A binder for this site must cover a helical surface rich in leucine and other nonpolar side chains while accommodating the charged groups around it. The target was a PucR C-terminal helix-turn-helix domain-containing protein from Actinomycetes, possibly a single domain of it, and the binder was an 87-residue minibinder with three helices. All structures and binding effects came from computation rather than experiment.

Target sequence: MAAQDERRDAQLLATLRAWLGSGFSVAQTAKALTVHVNTVGQRLARIEKLTARDLRLANTRLDLQLALHVWDILQVQTP

Starting binder: SPPLGFGAFVLFVRLISRFKEKIEEIEEEAASGEVSEEEYKEKLKKALEKMAEEIEEYIEKSDLSDEEIKEFKKLIKKFKKAIKKLS

Backbone model:
Amino acid sequence: MAAQDERRDAQLLATLRAWLGSGFSVAQTAKALTVHVNTVGQRLARIEKLTARDLRLANTRLDLQLALHVWDILQVQTP
Amino acid sequence: SPPLGFGAFVLFVRLISRFKEKIEEIEEEAASGEVSEEEYKEKLKKALEKMAEEIEEYIEKSDLSDEEIKEFKKLIKKFKKAIKKLS
């Protein structure tokens, strides 16, 4: 159960990172992650539900990009 | 160091707006070369310290589940490690 949750969380974060990095392209995200576009869509919908944020909004996208930037600073400093 | 869950990221996103302008300012100063690397590290360290304090206060003031509290404590540990490495 804990390993399933960690894998699901890692997949959500990886999907969000690829989606933000590709300029919000589901197709490019699916290609980068080697998954179907339907899988990316399901994960993005899950992210919207968990964050209670609308991923179509520019302010949401900017906030998530900044949050990932700080998150990466934390991960680089604590490998 | 235990991996951070997406739940911690979600809670972090809710808090990040309080520090958005400060982080952007620090990064812009570094990118423009207006501050030395040592000044950048000190400013970033202070910002991370304030973020960790806000997370601790959030835990105390908010009605969080046991799992949410565990995730935020992991996040605080990551902040403390990053602060130490920037020293």
């Amino acid at each position: 159960m804990a390993a399933q949750d960690e894998r699901r969380d890692a997949q959500l974060l990886a999907t969000l990172r690829a989606w933000l990095g590709s300029g919000f392209s589901v197709a490019q995200t699916a290609k980068a992650l080697t998954v179907h576009v339907n899988t990316v869509g399901q994960r993005l919908a899950r992210i919207e539900k968990l964050t209670a944020r609308d991923l179509r909004l520019a302010n949401t996208r900017l906030d998530l990009q900044l949050a990932l930037h700080v998150w990466d600073i934390l991960q680089v400093q604590t490998p | 160091s235990p991996p951070l869950g997406f739940g911690a990221f979600v809670l972090f996103v809710r808090l990040i707006s309080r520090f958005k302008e400060k982080i952007e300012e620090i990064e812009e100063e570094a990118a423009s070369g207006e501050v030395s690397e040592e000044e950048y590290k000190e400013k970033l360290k202070k910002a991370l310290e304030k973020m960790a304090e806000e997370i601790e206060e959030y835990i105390e003031k908010s009605d969080l589940s046991d799992e949410e509290i565990k995730e935020f404590k992991k996040l605080i540990k990551k902040f403390k490690k990053a602060i130490k490495k920037l020293s």

Each round changed the parent, meaning the best design up to that point. Residues belong to the binder unless marked as the target's.

## Round 1: A8R

A8, in helix 1, rested against target W71. The predicted affinity of A8R was sharply down, and the parent was kept. No reliable pose emerged, perhaps because a long, charged arginine could not fit where a methyl group had met the indole ring.

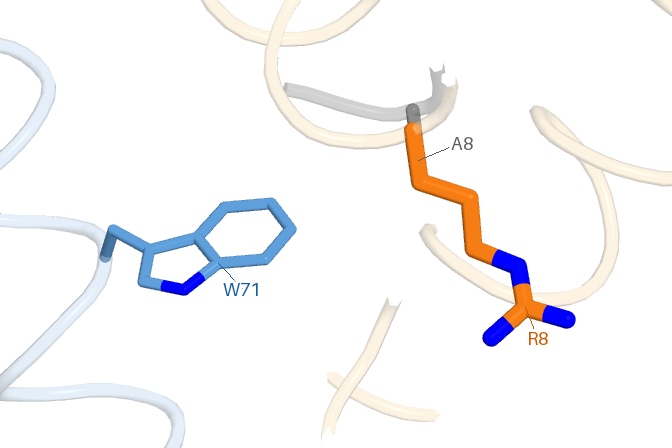
A8R beside target W71, with the old side chain in gray, the new one in orange and target residues in blue. The close-ups each come from a single predicted structure, whose polar contacts are dashed; only those that persist from model to model count as bonds in the text.

## Round 2: I16V

I16, in helix 1, lay against target L66, A67 and V70. Given I16V, the model expected improved binding, and this design became the parent. Valine kept the same partners, while F12 gained target L74 and F9 lost target L64 and A67. Removing one carbon may have let the helix settle more comfortably.

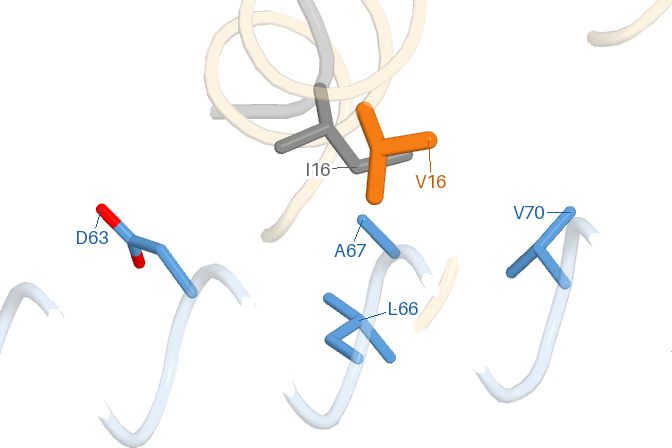
I16V with target D63, L66, A67 and V70.

## Round 3: G5N

G5, in the loop before helix 1, only grazed target D9. Under G5N, predicted affinity fell steeply, and the change was dropped. The binder could not be placed with confidence. The loop may need glycine's small size or its backbone freedom.

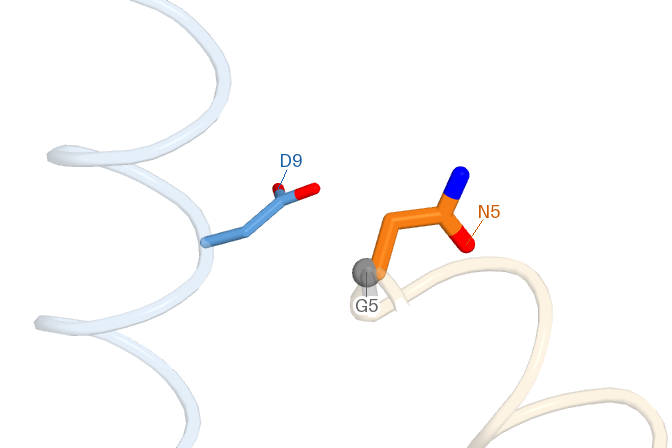
G5N beside target D9.

## Round 4: F79I

F79, in helix 3, leaned on target L74. Carrying F79I, the design was predicted to bind more weakly than the parent, which stayed. Isoleucine still reached target L74, F9 regained target A67, and K78 gained a hydrogen bond to target T78. These contacts did not explain the loss, though a branched side chain may fill this space less well than a ring.

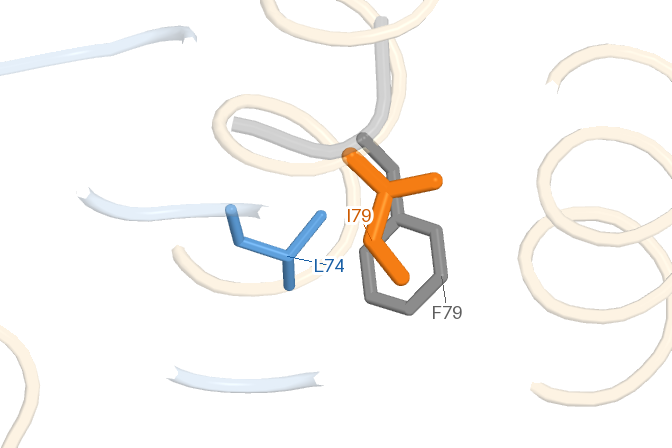
F79I beside target L74.

## Round 5: F6M/F79H/K81R

F6, in helix 1, lay among target D9, L12, I47, L50 and T51, with a backbone hydrogen bond to that aspartate. In helix 3, F79 touched target L74 and K81 touched target T78. Together the changes seemed to hurt predicted binding badly and were discarded. No dependable pose remained. Losing both phenylalanines was a plausible cause, but no change was isolated.

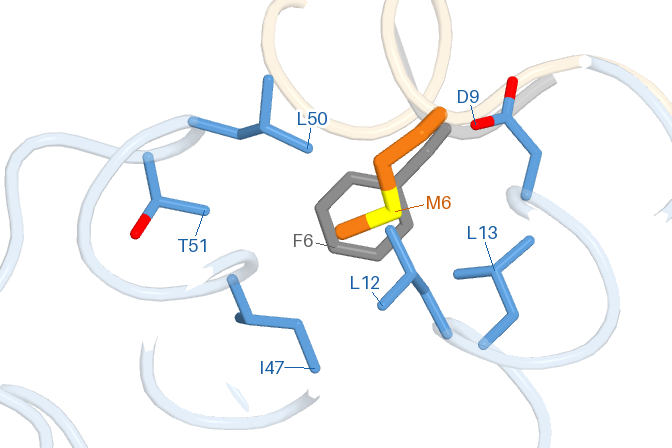
F6M with target D9, L12, L13, I47, L50 and T51.

## Round 6: F6Y/E67R/K81N

F6 occupied that same hydrophobic patch and K81 met target T78, while E67, in helix 3, had no stable target partner. Predicted affinity was down for this combination, so the parent stood.

The pose shifted, leaving Y6 just brushing target L50. R67 formed a salt bridge with target D5 but approached the like-charged target R8, and N81 still touched target T78. Although new contacts formed elsewhere, L4 and F9 lost target W71, and F9 also lost target L68. The tyrosine hydroxyl may have suited the patch poorly, or R67 may have drawn the binder aside.

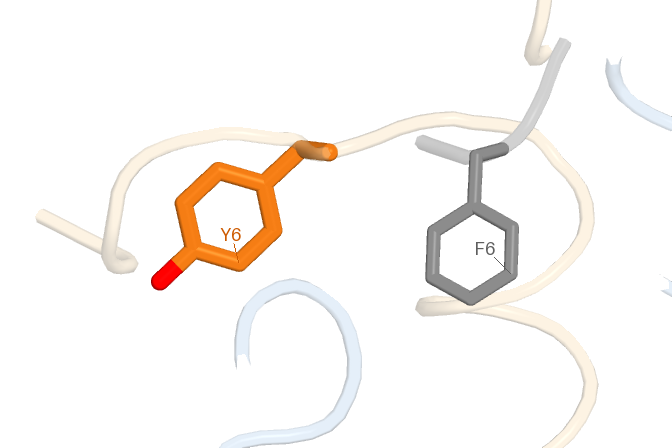
F6Y, with the old binder laid onto the new pose and no target residue near enough to draw.

## Round 7: K78R

K78, in helix 3, rested on target T78. Given K78R, the model expected diminished binding, and the parent was retained. Arginine lay against target V76 instead. With the charge conserved, this exchange of partners offered no clear explanation.

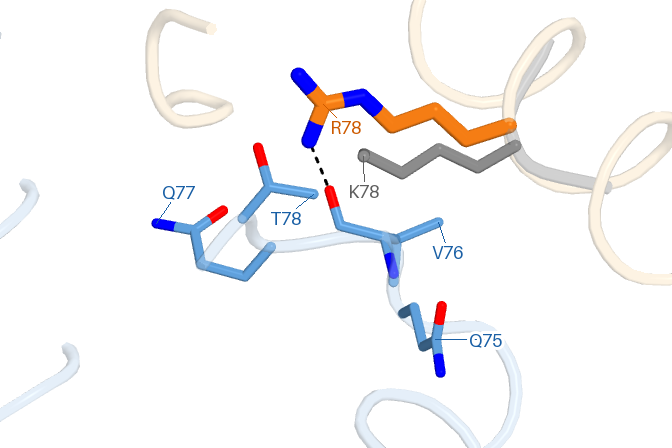
K78R with target Q75, V76, Q77 and T78.

## Round 8: F12L

F12, in helix 1, contacted target A67, V70, W71 and L74. Under F12L, predicted affinity went up, giving a new parent. Leucine kept all these partners except target L74. Meanwhile P3 reached target E6, A8 met target W71 and F9 recovered target L64, suggesting that the smaller side chain let its neighbours sit closer.

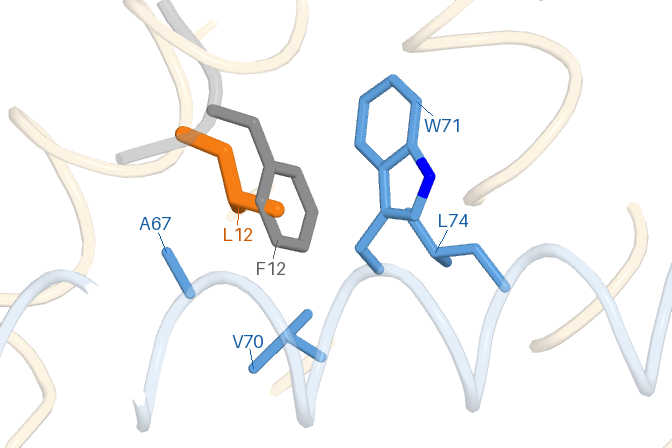
F12L with target A67, V70, W71 and L74.

## Round 9: K20A

K20, in helix 1, formed a salt bridge with target D63 and ran alongside target L62 and L66. With K20A, the design was probably a weaker binder in the model, and it was set aside. Alanine touched only target L66, so the lost charge pairing and shorter reach were likely causes.

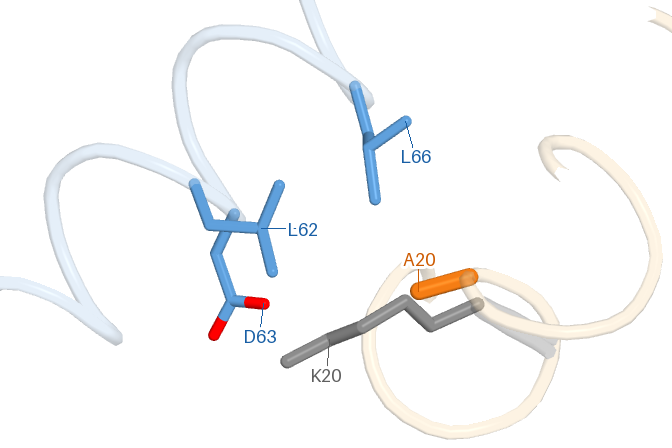
K20A with target L62, D63 and L66.

## Round 10: S17A/F79L

S17, in helix 1, was hydrogen-bonded to target D63, and F79 lay on target L74. The pair appeared to do serious harm to predicted binding and was not kept. A17 lacked the hydroxyl and scarcely met target D63, while L79 still touched target L74. Both changes may have contributed, since replacing F79 had already been unfavorable in round 4.

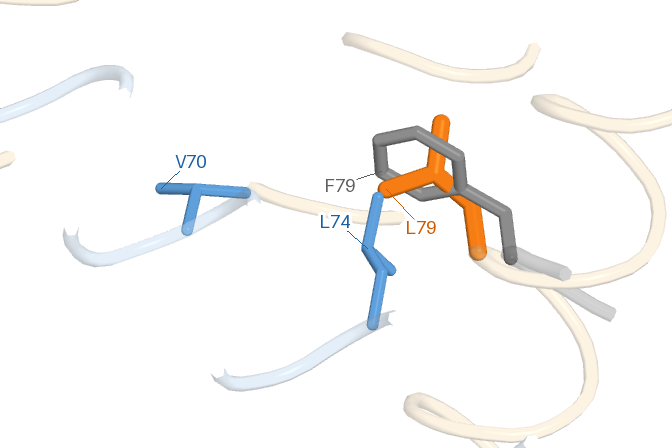
F79L with target V70 and L74.

## Round 11: L4F/V13M/L48F

L4, in the opening loop, sat on target W71. V13, in helix 1, touched target L64 and A67, and L48, in helix 2, skimmed target V70. Predicted affinity was far down for the three changes, leaving the parent in place.

F4 still met target W71, M13 extended to target T51, R53 and D63, and F48 reached target I73 and L74. However, L12 lost target A67 and V16 lost target D63. The added bulk may have propped helix 1 away from the surface, though the individual effects were unresolved.

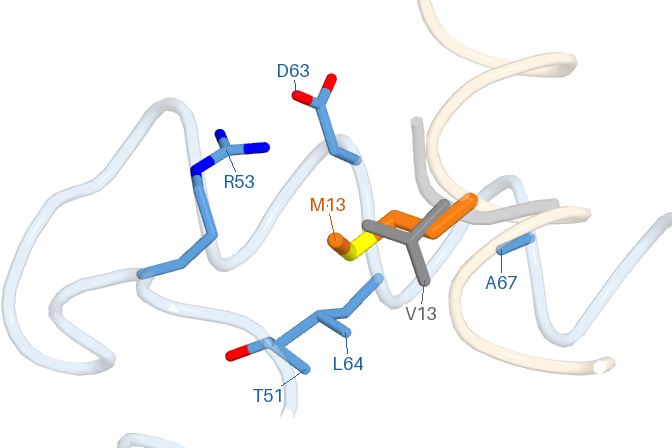
V13M with target T51, R53, D63, L64 and A67.

## Round 12: L4M

This round changed only L4, the loop residue against target W71. Given L4M, the model expected greatly diminished binding, and leucine was retained. Methionine still touched target W71, and only the contact of P3 with target E6 disappeared. That scarcely accounted for so large a loss, but leucine's branched shape may matter here.

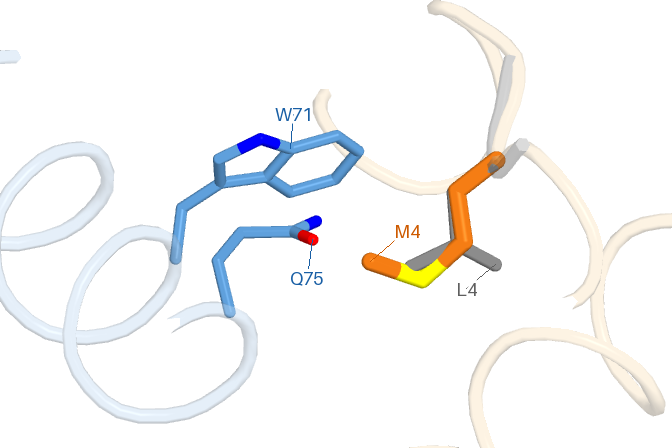
L4M with target W71 and Q75.

## Round 13: K20W

K20 still paired with target D63 and flanked target L62 and L66. Under K20W, predicted affinity went down, and the parent remained. Tryptophan touched only target L66, and E27 lost its hydrogen bond to target H69, although K78 and L86 gained target L74 and Q77, respectively. Small and large neutral replacements had now both fallen short, pointing to the salt bridge.

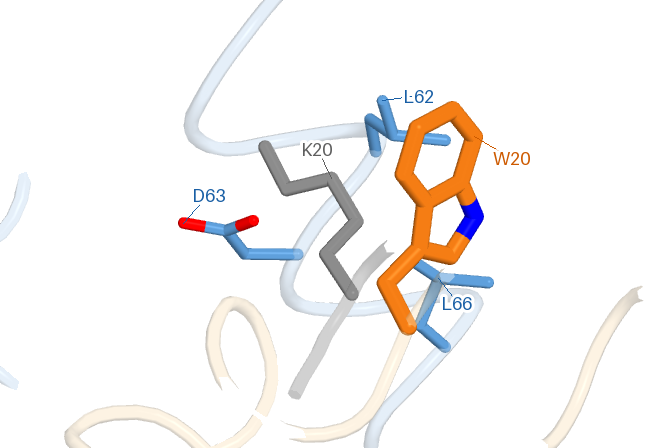
K20W with target L62, D63 and L66.

## Round 14: E27L/A47L

E27, in helix 1, lay against target H69 and hydrogen-bonded to it, whereas A47, in helix 2, made no lasting target contact. Carrying both changes, the design was predicted to be a stronger binder and became the parent. L27 touched target H69 without the hydrogen bond, L47 remained off the interface, and P3 lost target E6. The contacts did not explain the gain, which might reflect better packing within the binder.

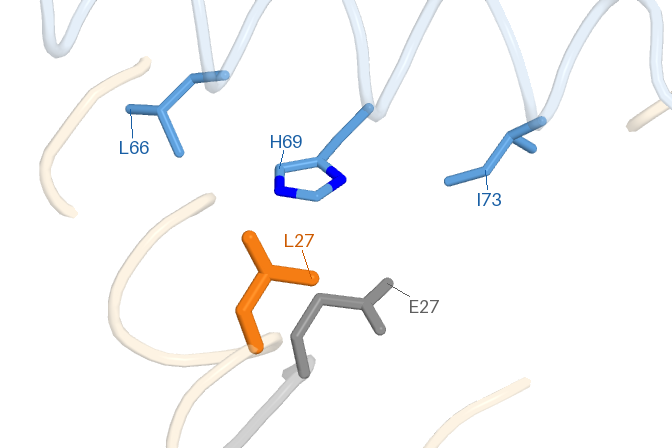
E27L with target L66, H69 and I73.

## Round 15: E24S

E24, in helix 1, touched target L66. The E24S change seemed to do little to predicted binding and was not carried forward. Serine hardly reached target L66, suggesting that this contact contributed little.

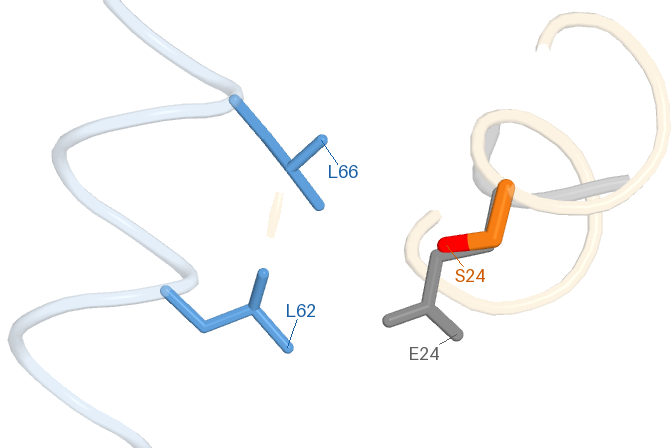
E24S with target L62 and L66.

## Round 16: K20R/K78R/K85R

K20 bridged to target D63 beside target L62 and L66. In helix 3, K78 was now hydrogen-bonded to target T78, and K85 rested on target Q77. Predicted affinity was up for the three arginines, and all were kept.

R20 preserved the salt bridge and touched target N59 and L62, despite nearing the positive target R53. R78 hydrogen-bonded to target Q75, while R85 hydrogen-bonded to the backbone of target I73 and lay on target V76. Arginine's reach and multiple hydrogen-bond donors may have helped, but no single change could be credited. K78R alone had been unfavorable in an earlier parent.

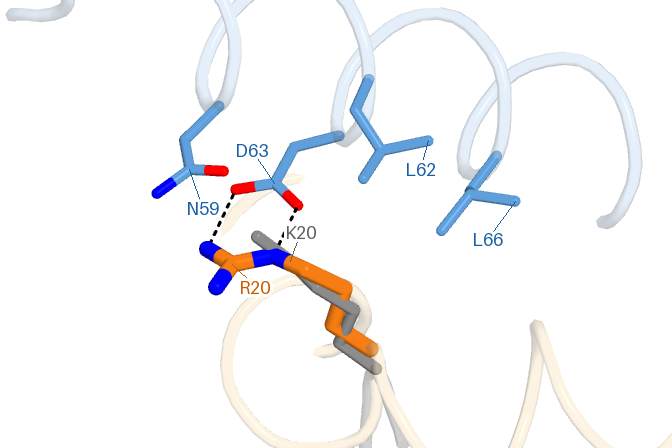
K20R with target N59, L62, D63 and L66.

## The resulting design

The best design came from round 16 and carried F12L/I16V/K20R/E27L/A47L/K78R/K85R. It was predicted to bind far better than the starting binder, with a confidently modelled interface.

Final binder: SPPLGFGAFVLLVRLVSRFREKIEEILEEAASGEVSEEEYKEKLKKLLEKMAEEIEEYIEKSDLSDEEIKEFKKLIKRFKKAIKRLS

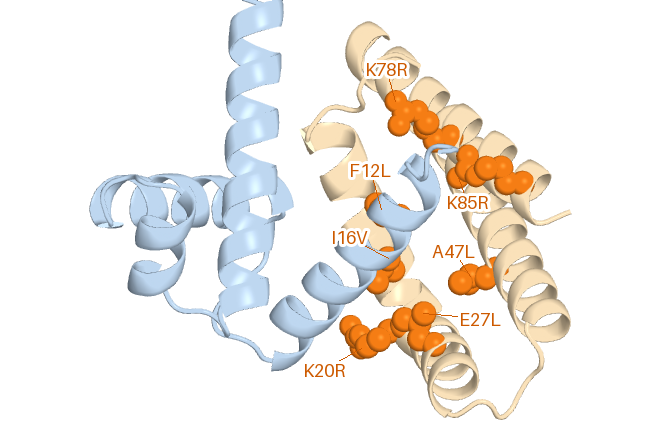
The final complex, with the target in pale blue, the binder in pale orange and side chains differing from the start as orange spheres.

## What the target wants

The predictions favored a closely fitted hydrophobic face on helix 1. F6 covered the patch around target L12, I47 and L50, while F9, never varied, spanned target L13, L16, L64, L68 and W71. Leucine at binder position 12 and valine at 16 suited the surface around target A67 better than larger residues did. L4 and A8 beside target W71, G5 in the loop and F79 against target L74 were best left alone.

At the polar edge, the predictions favored a long, positive side chain at position 20 for target D63, with S17 hydrogen-bonding to the same aspartate. Arginines at 20, 78 and 85 were supported only as a set, as were leucines at 27 and 47, while position 24 tolerated serine.

The changes to avoid were arginine at 8, asparagine at 5, methionine at 4, isoleucine at 79 and neutral residues at 20. Replacing F6 or enlarging V13 also looked risky, although these were tried only in combinations.